A tryptophan just ahead of the paired cysteines of the thioredoxin motif marked one edge of the binding site on the target, thioredoxin-like isoform X1 from Narcine bancroftii. The rest of the site lay mostly in loops and mixed aliphatic, polar and charged side chains.

Target sequence: MAMQQQLDTTPVQCLSSKEEIEAKLVEAGDKLVLIDFYATWCKPCEALKPVFKRCAEEYSNVIFCKVDIDEAQDIDEFKIQKLPTIVFFKKGKEVKKLIGFDIDKLKHGIQSFM

Starting design, a helical minibinder of 71 residues: DELIKEIIEVIIKFFKENGLDSELLKKYIEEANAEAFLEALDLMLEKAKKNSPAYKKVKELKRRLIKKYSQ

A model of the two together, with the target as the first chain:
């Protein structure tokens, strides 16, 4: 039986720069990509973390990423102004920006754009 | 509020020094809320030479405001 260090789980992928974000969007092709912009001092961001992870497991055809705004390079163009902010990308273009923590809006957004 | 005063001073100076729209400046200053200031700071980041002293100062102020606004 072939040993595959398979990526069957759909983990939330850490990205740390505009370049990494752009590369992920190219890699995604037509798949919906969500990027959770957060910071370690942000309490609502901590509350979002397990929900975002469960969504990544539930919606395995959607790519889930996270970006620490205090660590990431060259992300000013995304105009993140409040945390948490989840940005939805489809075919390399932003299609939705969800500001704050709202589980129902998160799931609705995924279903609308997947 | 020391942060807000500094932000207002930097916005006014940047708009004056870069010949930006005075009606837009008036809008940001009159709204006088976190959303308006963040919008102004993002515009300034777009206009500033990347990694210039002005760029770095505006980025610092934006991060301090995000932290204050997001708590």
């Amino acid at each position: 039986m072939a040993m595959q260090q398979q990526l069957d789980t759909t983990p939330v992928q850490c990205l740390s720069s505009k370049e990494e974000i752009e590369a992920k969007l190219v890699e995604a092709g037509d798949k919906l990509v969500l990027i959770d912009f957060y910071a370690t001092w942000c309490k609502p961001c901590e509350a979002l973390k397990p929900v975002f992870k469960r969504c990544a497991e539930e919606y395995s055809n959607v790519i889930f990423c996270k970006v620490d705004i205090d660590e990431a390079q060259d992300i000013d163009e995304f105009k993140i102004q409040k945390l948490p902010t989840i940005v939805f990308f489809k075919k390399g273009k932003e299609v939705k920006k969800l500001i704050g923590f709202d589980i129902d809006k998160l799931k609705h957004g995924i279903q609308s754009f997947m | 509020d020391e942060l807000i005063k500094e932000i207002i001073e930097v916005i006014i100076k940047f708009f004056k020094e870069n010949g930006l729209d005075s009606e837009l400046l008036k809008k940001y200053i009159e709204e006088a809320n976190a959303e308006a200031f963040l919008e102004a700071l993002d515009l300034m980041l777009e206009k500033a030479k990347k990694n210039s002293p002005a760029y770095k100062k505006v980025k610092e102020l934006k991060r301090r405001l995000i932290k204050k606004y997001s708590q």

All structures and changes in binding were computed, and none was measured. Each mutant was made from the best design at that point, called the parent, and compared with it.

The first substitution, Leu45 to Tyr, replaced a side chain in the binder's third helix that rested against target Asp76. Assessed against the target, the mutant showed a large loss in predicted affinity. The tyrosine still lay against Asp76, and binder Glu46 gained a salt bridge to target Lys79, so the contacts did not explain the loss. The larger ring may have fitted the space poorly.

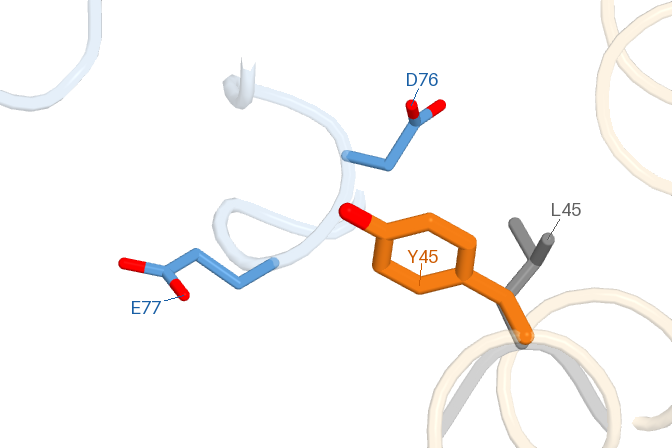
Binder Leu45 to Tyr beside target Asp76 and Glu77, with the old side chain gray, the new one orange and target residues blue. Here and below, any dashes link polar atoms that lie close in one sampled model; only those that persist from model to model count as bonds in the text.

Tyr55 to Asp, in the binder's fourth helix, changed a residue that hydrogen-bonded to target Asp76. Predicted binding was essentially unchanged, and the parent was retained. The aspartate made no stable contact with the target, while binder Glu46 paired with target Lys79. Either the hydrogen bond contributed little or the new salt bridge offset its loss.

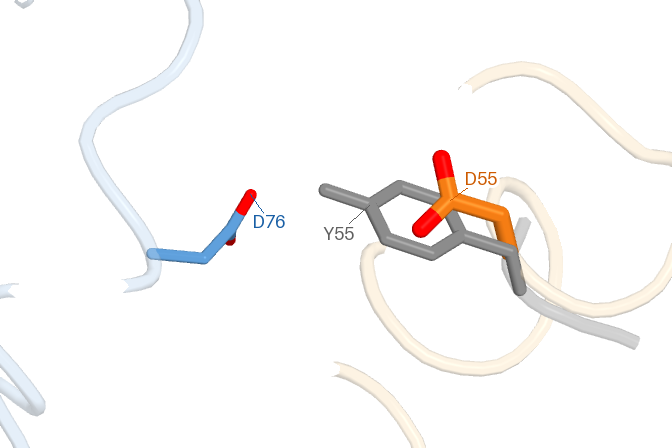
Binder Tyr55 to Asp, shown with target Asp76.

Lys49 to Pro altered a binder loop residue that had no lasting contact with the target. In the model, it seemed to leave complex formation about the same, and it was not kept. Proline likewise stayed clear of the target, and the loop apparently tolerated its more restricted backbone.

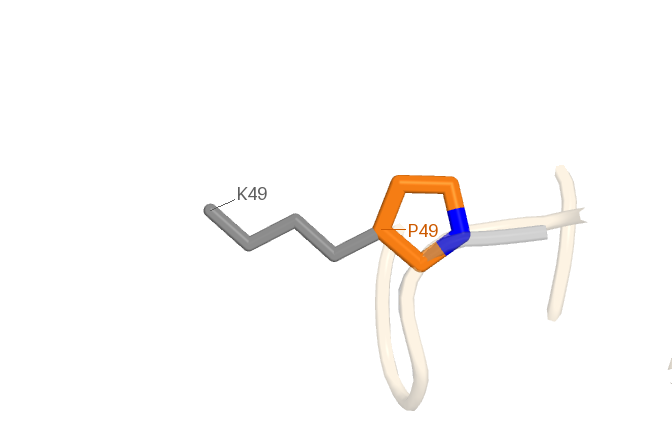
Binder Lys49 to Pro, with no target residue near enough to be drawn.

Arg63 to Trp replaced a fourth-helix residue of the binder that lay against target Ile69, hydrogen-bonded to its backbone and formed a salt bridge with Asp70. This mutant was expected to come out behind the parent. The indole settled against target Ile69, Ile80 and Leu83, but the arginine's polar interactions were gone, and binder Ser70 lost its hold on target Trp41 and the Leu83 backbone. The added hydrophobic contact probably could not repay those losses.

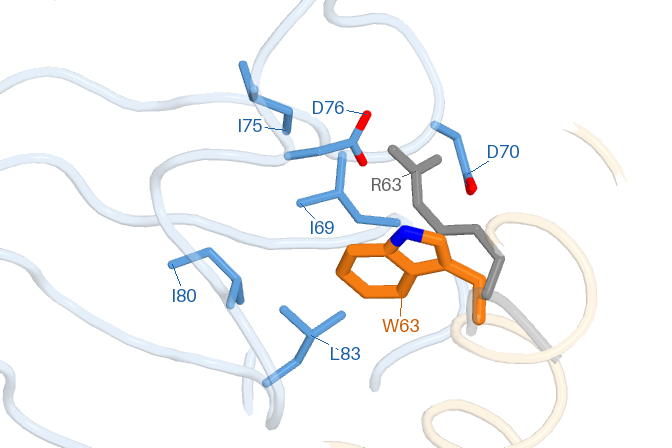
Binder Arg63 to Trp among target Ile69, Asp70, Ile80 and Leu83.

Ile66 to Arg, a turn further along that helix, changed a side chain nestled against target Gln81 and Leu83. The mutant was predicted to bind far worse than the parent. No reliable bound arrangement emerged, so its contacts could not be assigned. A long, charged side chain was presumably costly to bury where a compact hydrocarbon had met the target's leucine.

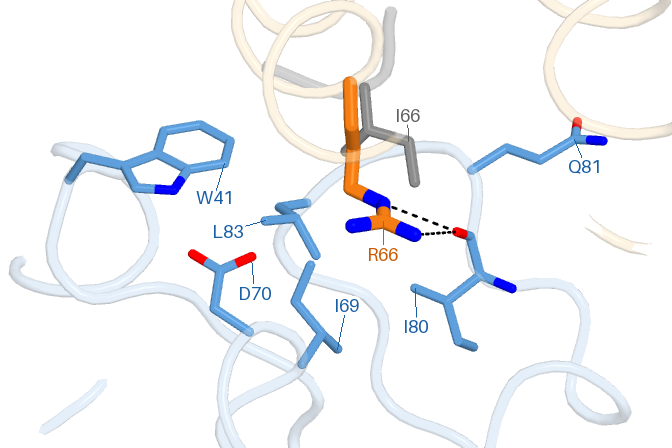
Binder Ile66 to Arg, with target residues including Trp41, Ile69, Gln81 and Leu83.

Arg63 to Asp reversed the charge of the binder residue that engaged target Ile69 and Asp70. The computed result was a large loss in affinity, and the binder could not be placed with confidence. Aspartate would be expected to repel Asp70 and could not donate the arginine's hydrogen bond. Together with the tryptophan mutant, this suggested a preference for a long, positively charged donor.

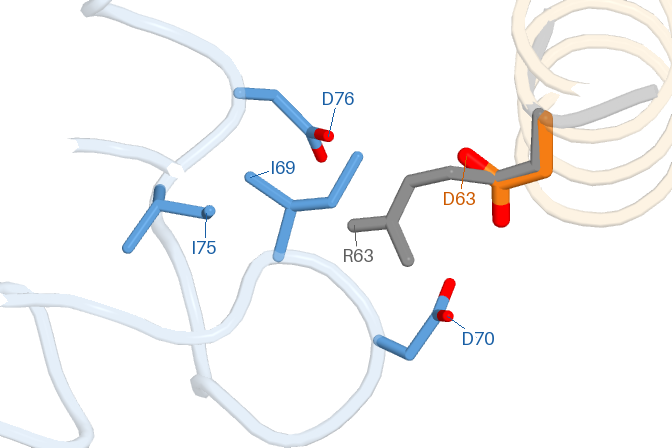
Binder Arg63 to Asp, laid onto the parent's pose, with target Ile69, Asp70, Ile75 and Asp76.

Asp42 to Asn neutralized a third-helix residue of the binder that touched target Lys79 and hydrogen-bonded to Gln81. Modelled binding was weakened relative to the parent. The asparagine only grazed target Asp76 and Lys79. Binder Glu46 and Lys62 gained salt bridges to Lys79 and Asp76, respectively, but Lys62 lost its hydrogen bond to the target's Ile80 backbone. Asp76 also lost its hydrogen bond from binder Tyr55 and its packing with binder Lys59. The carboxylate may have helped to seat the helix beside the target's lysine.

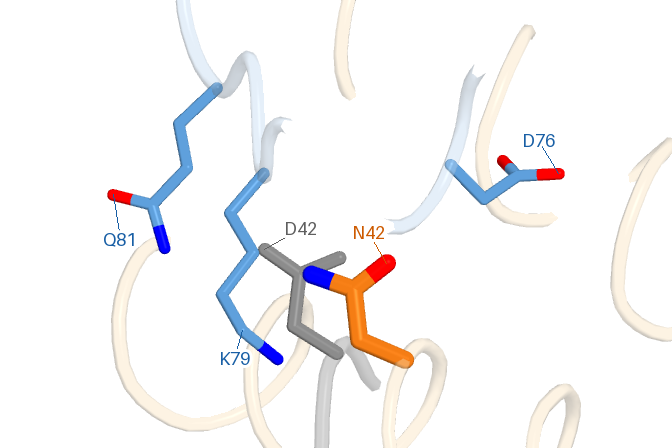
Binder Asp42 to Asn near target Asp76, Lys79 and Gln81.

Val58 to Ile enlarged a residue in the binder's fourth helix that made no persistent target contact. Predicted complex formation appeared largely unaffected, and the starting design remained the parent. Isoleucine did not engage the target either, so its extra carbon probably had nothing to add at the interface.

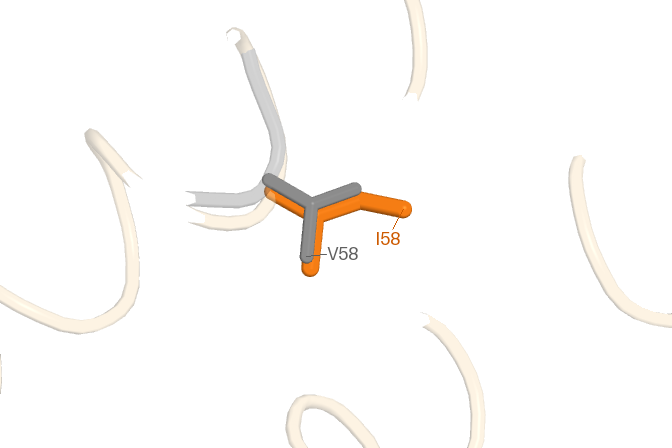
Binder Val58 to Ile, with no target residue within drawing range.

Leu38 to Phe put an aromatic ring on the binder's third helix, where leucine had leaned on target Gln81. The prediction placed this mutant ahead, and it became the new parent. Phenylalanine kept the contact with Gln81 while its neighbors rearranged. Binder Asp42 exchanged its packing with target Lys79 and its hydrogen bond to Gln81 for a salt bridge with Lys79, although it also approached the like-charged Asp76. That target aspartate gained a salt bridge from binder Lys62 and lost the hydrogen bond from binder Tyr55. The gain may have come from broader coverage of Gln81, from the new charge pairing, or from both.

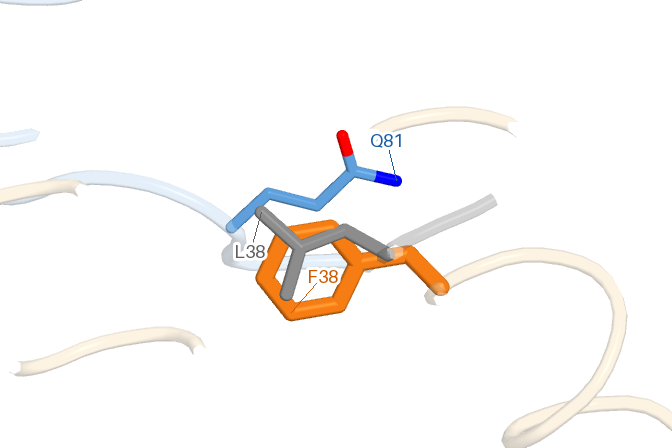
Binder Leu38 to Phe beside target Gln81.

Tyr69 to Asn shortened a residue near the binder's C terminus that, in the new parent, only brushed target Gln81 and Lys82. The mutant was predicted to bind better, and Asn69 was carried forward along with Phe38. The asparagine formed a hydrogen bond to the backbone of Gln81. A short amide able to reach the loop's main chain seemed more useful than a large ring in marginal contact.

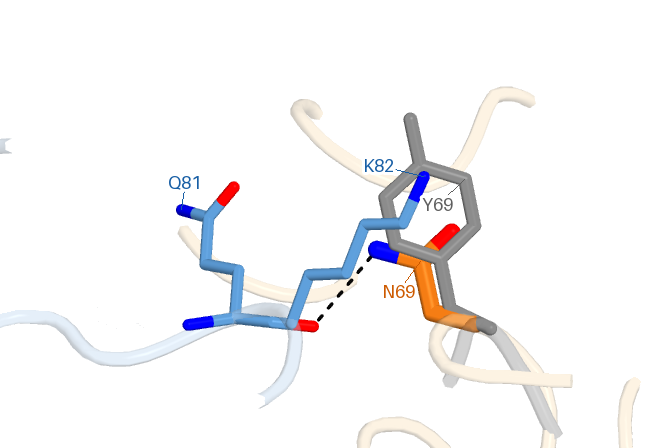
Binder Tyr69 to Asn next to target Gln81 and Lys82.

Phe38 to His exchanged the binder ring covering target Gln81 for a smaller, more polar one. Computed affinity fell sharply. Histidine still lay against Gln81 and added a hydrogen bond to its backbone, and binder Ile66 reached target Ile80. Binder Asp42 no longer sat close to target Asp76, but the salt bridge from binder Lys62 to Asp76 was also lost. Taken together, leucine, phenylalanine and histidine suggested that a large nonpolar surface mattered more here than an extra hydrogen bond.

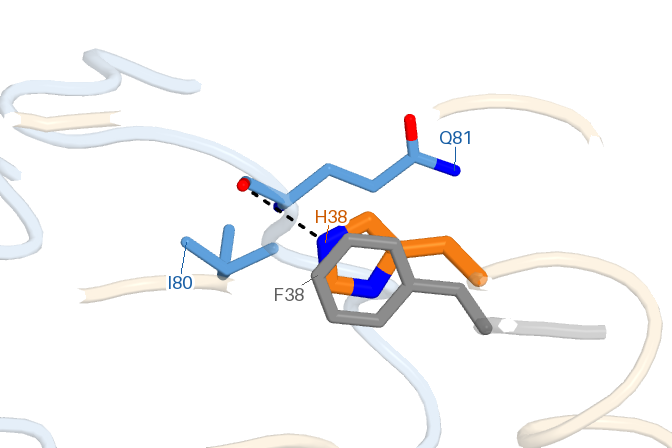
Binder Phe38 to His, shown with target Ile80 and Gln81.

Lys62 to Leu replaced a fourth-helix lysine of the binder that formed a salt bridge with target Asp76. Predicted binding was greatly weakened relative to the parent, and the model gave no dependable geometry for the complex. A likely cause was the removal of a positive charge from beside Asp76, which also had binder Asp42 close by.

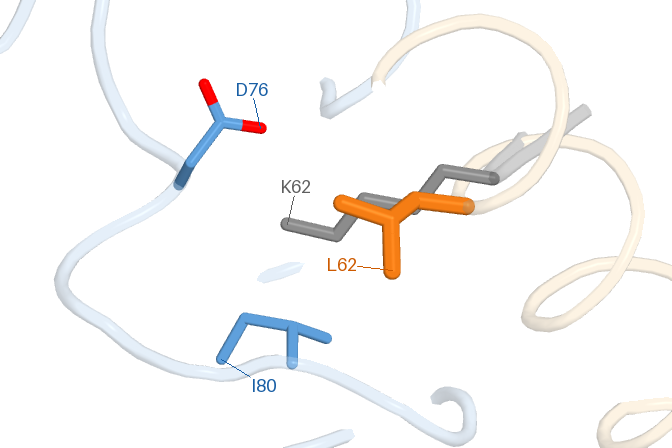
Binder Lys62 to Leu near target Asp76 and Ile80.

Tyr55 to Glu revisited a binder position that by then made only glancing contact with target Asp76. The substitution seemed to make little difference to modelled complex formation and was not adopted. Glutamate found no regular partner on the target, although binder Ile66 picked up contact with target Ile80. As with aspartate, the negative charge was probably too far from Asp76 to matter.

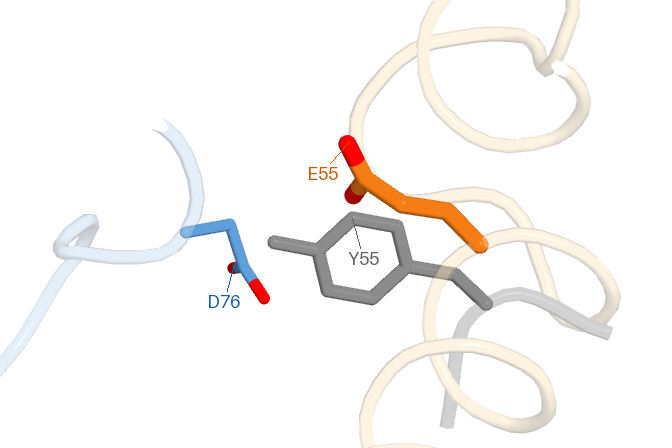
Binder Tyr55 to Glu, shown with target Asp76.

Ser70 to Leu changed a small residue at the end of the binder's fourth helix, which fitted against target Trp41 and Leu83 and hydrogen-bonded to the Leu83 backbone. The mutant was expected to fall far behind the parent. Its placement on the target was too uncertain for contacts to be read. Although the neighboring target side chains were hydrophobic, leucine lacked the hydroxyl and was probably too bulky for the space between them.

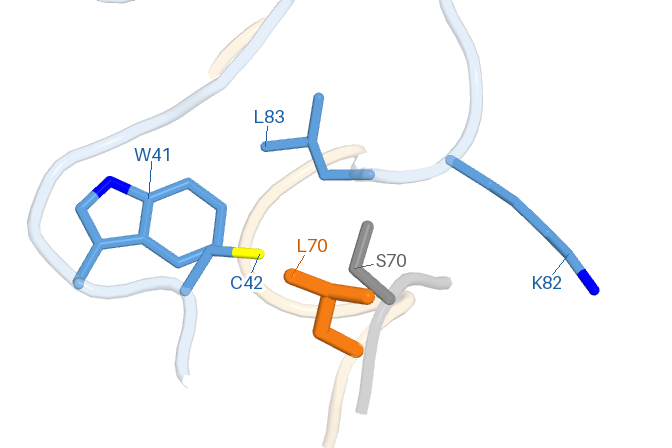
Binder Ser70 to Leu among target Trp41, Cys42, Lys82 and Leu83.

Tyr55 to His placed a smaller ring where the binder's tyrosine skimmed target Asp76. Mutant and parent were predicted to bind about equally well, so tyrosine stayed. Histidine made no sustained target contact. With aspartate, glutamate and histidine all tolerated, this position appeared peripheral to binding.

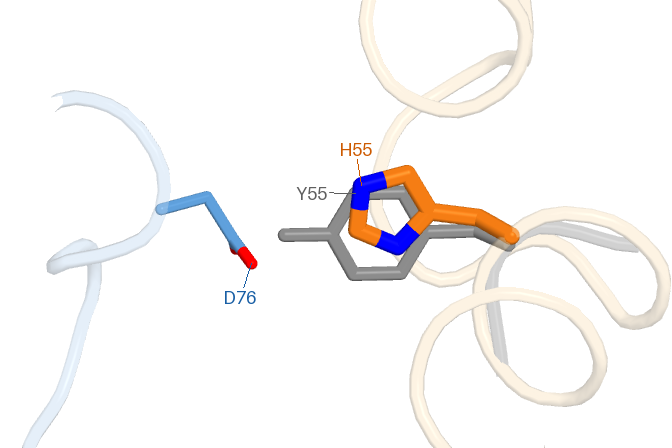
Binder Tyr55 to His, shown with target Asp76.

Lys62 to Tyr put a neutral aromatic side chain in place of the binder lysine paired with target Asp76. The calculation gave a large loss in affinity. The tyrosine held no steady contact, and the binder shifted on the target, separating binder Asp42 from target Asp76 and breaking the salt bridge between binder Lys50 and target Asp74. Since neither leucine nor tyrosine could stand in for lysine, its charge probably helped to hold the binder in position.

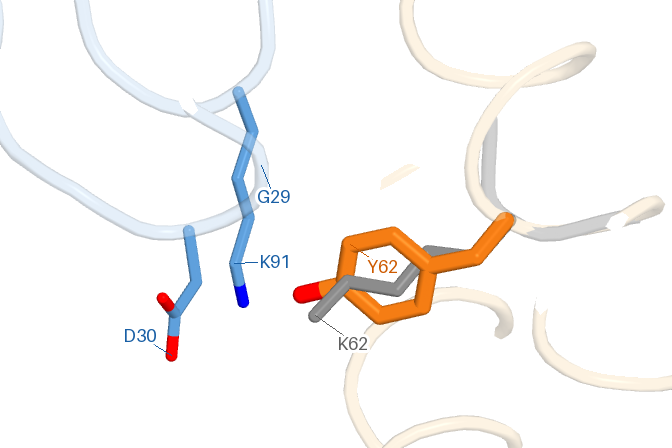
Binder Lys62 to Tyr, with the parent laid onto the mutant's pose and target Gly29, Asp30 and Lys91 drawn.

The best design overall carried Leu38 to Phe and Tyr69 to Asn. It was predicted to bind far better than the starting design, and its interface was modelled with confidence.

Final sequence: DELIKEIIEVIIKFFKENGLDSELLKKYIEEANAEAFFEALDLMLEKAKKNSPAYKKVKELKRRLIKKNSQ

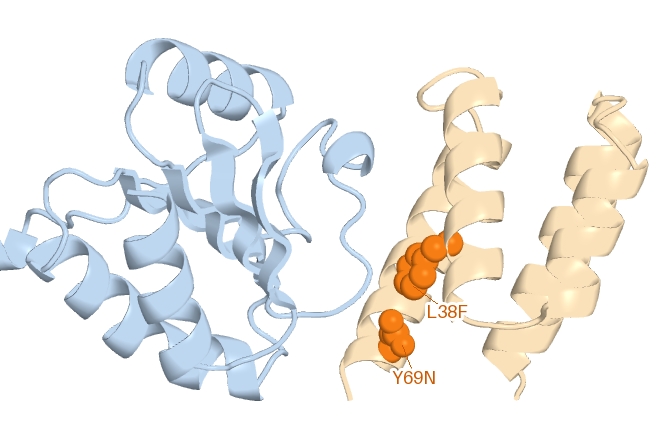
The final complex, with the target pale blue, the binder pale orange and the substituted side chains Phe38 and Asn69 as orange spheres.

The predictions favored a binder that met the target's acidic residues with positive charge. In the final design, binder Lys62 paired with target Asp76, and binder Arg63 lay against target Asp70 while hydrogen-bonding to the backbone of Ile69 and Asp70. Binder Lys50 and Lys59 added salt bridges to target Asp74 and Asp76, and binder Lys67 rested on target Trp41, although these lysines were never varied. Opposite target Lys79, the binder was better served by aspartate than by asparagine at position 42.

Along the target loop from Gln81 to Leu83, the predictions favored a nonpolar aromatic ring at binder position 38, a compact hydrophobic side chain at 66, and small polar residues at 69 and 70 that could hydrogen-bond to the target backbone. Binder positions 49, 55 and 58 tolerated the substitutions tried but gained nothing from them. The changes to avoid, by these predictions, were loss of positive charge at 62 or 63, a charged residue at 66, a polar ring at 38, and added bulk at 45 or 70.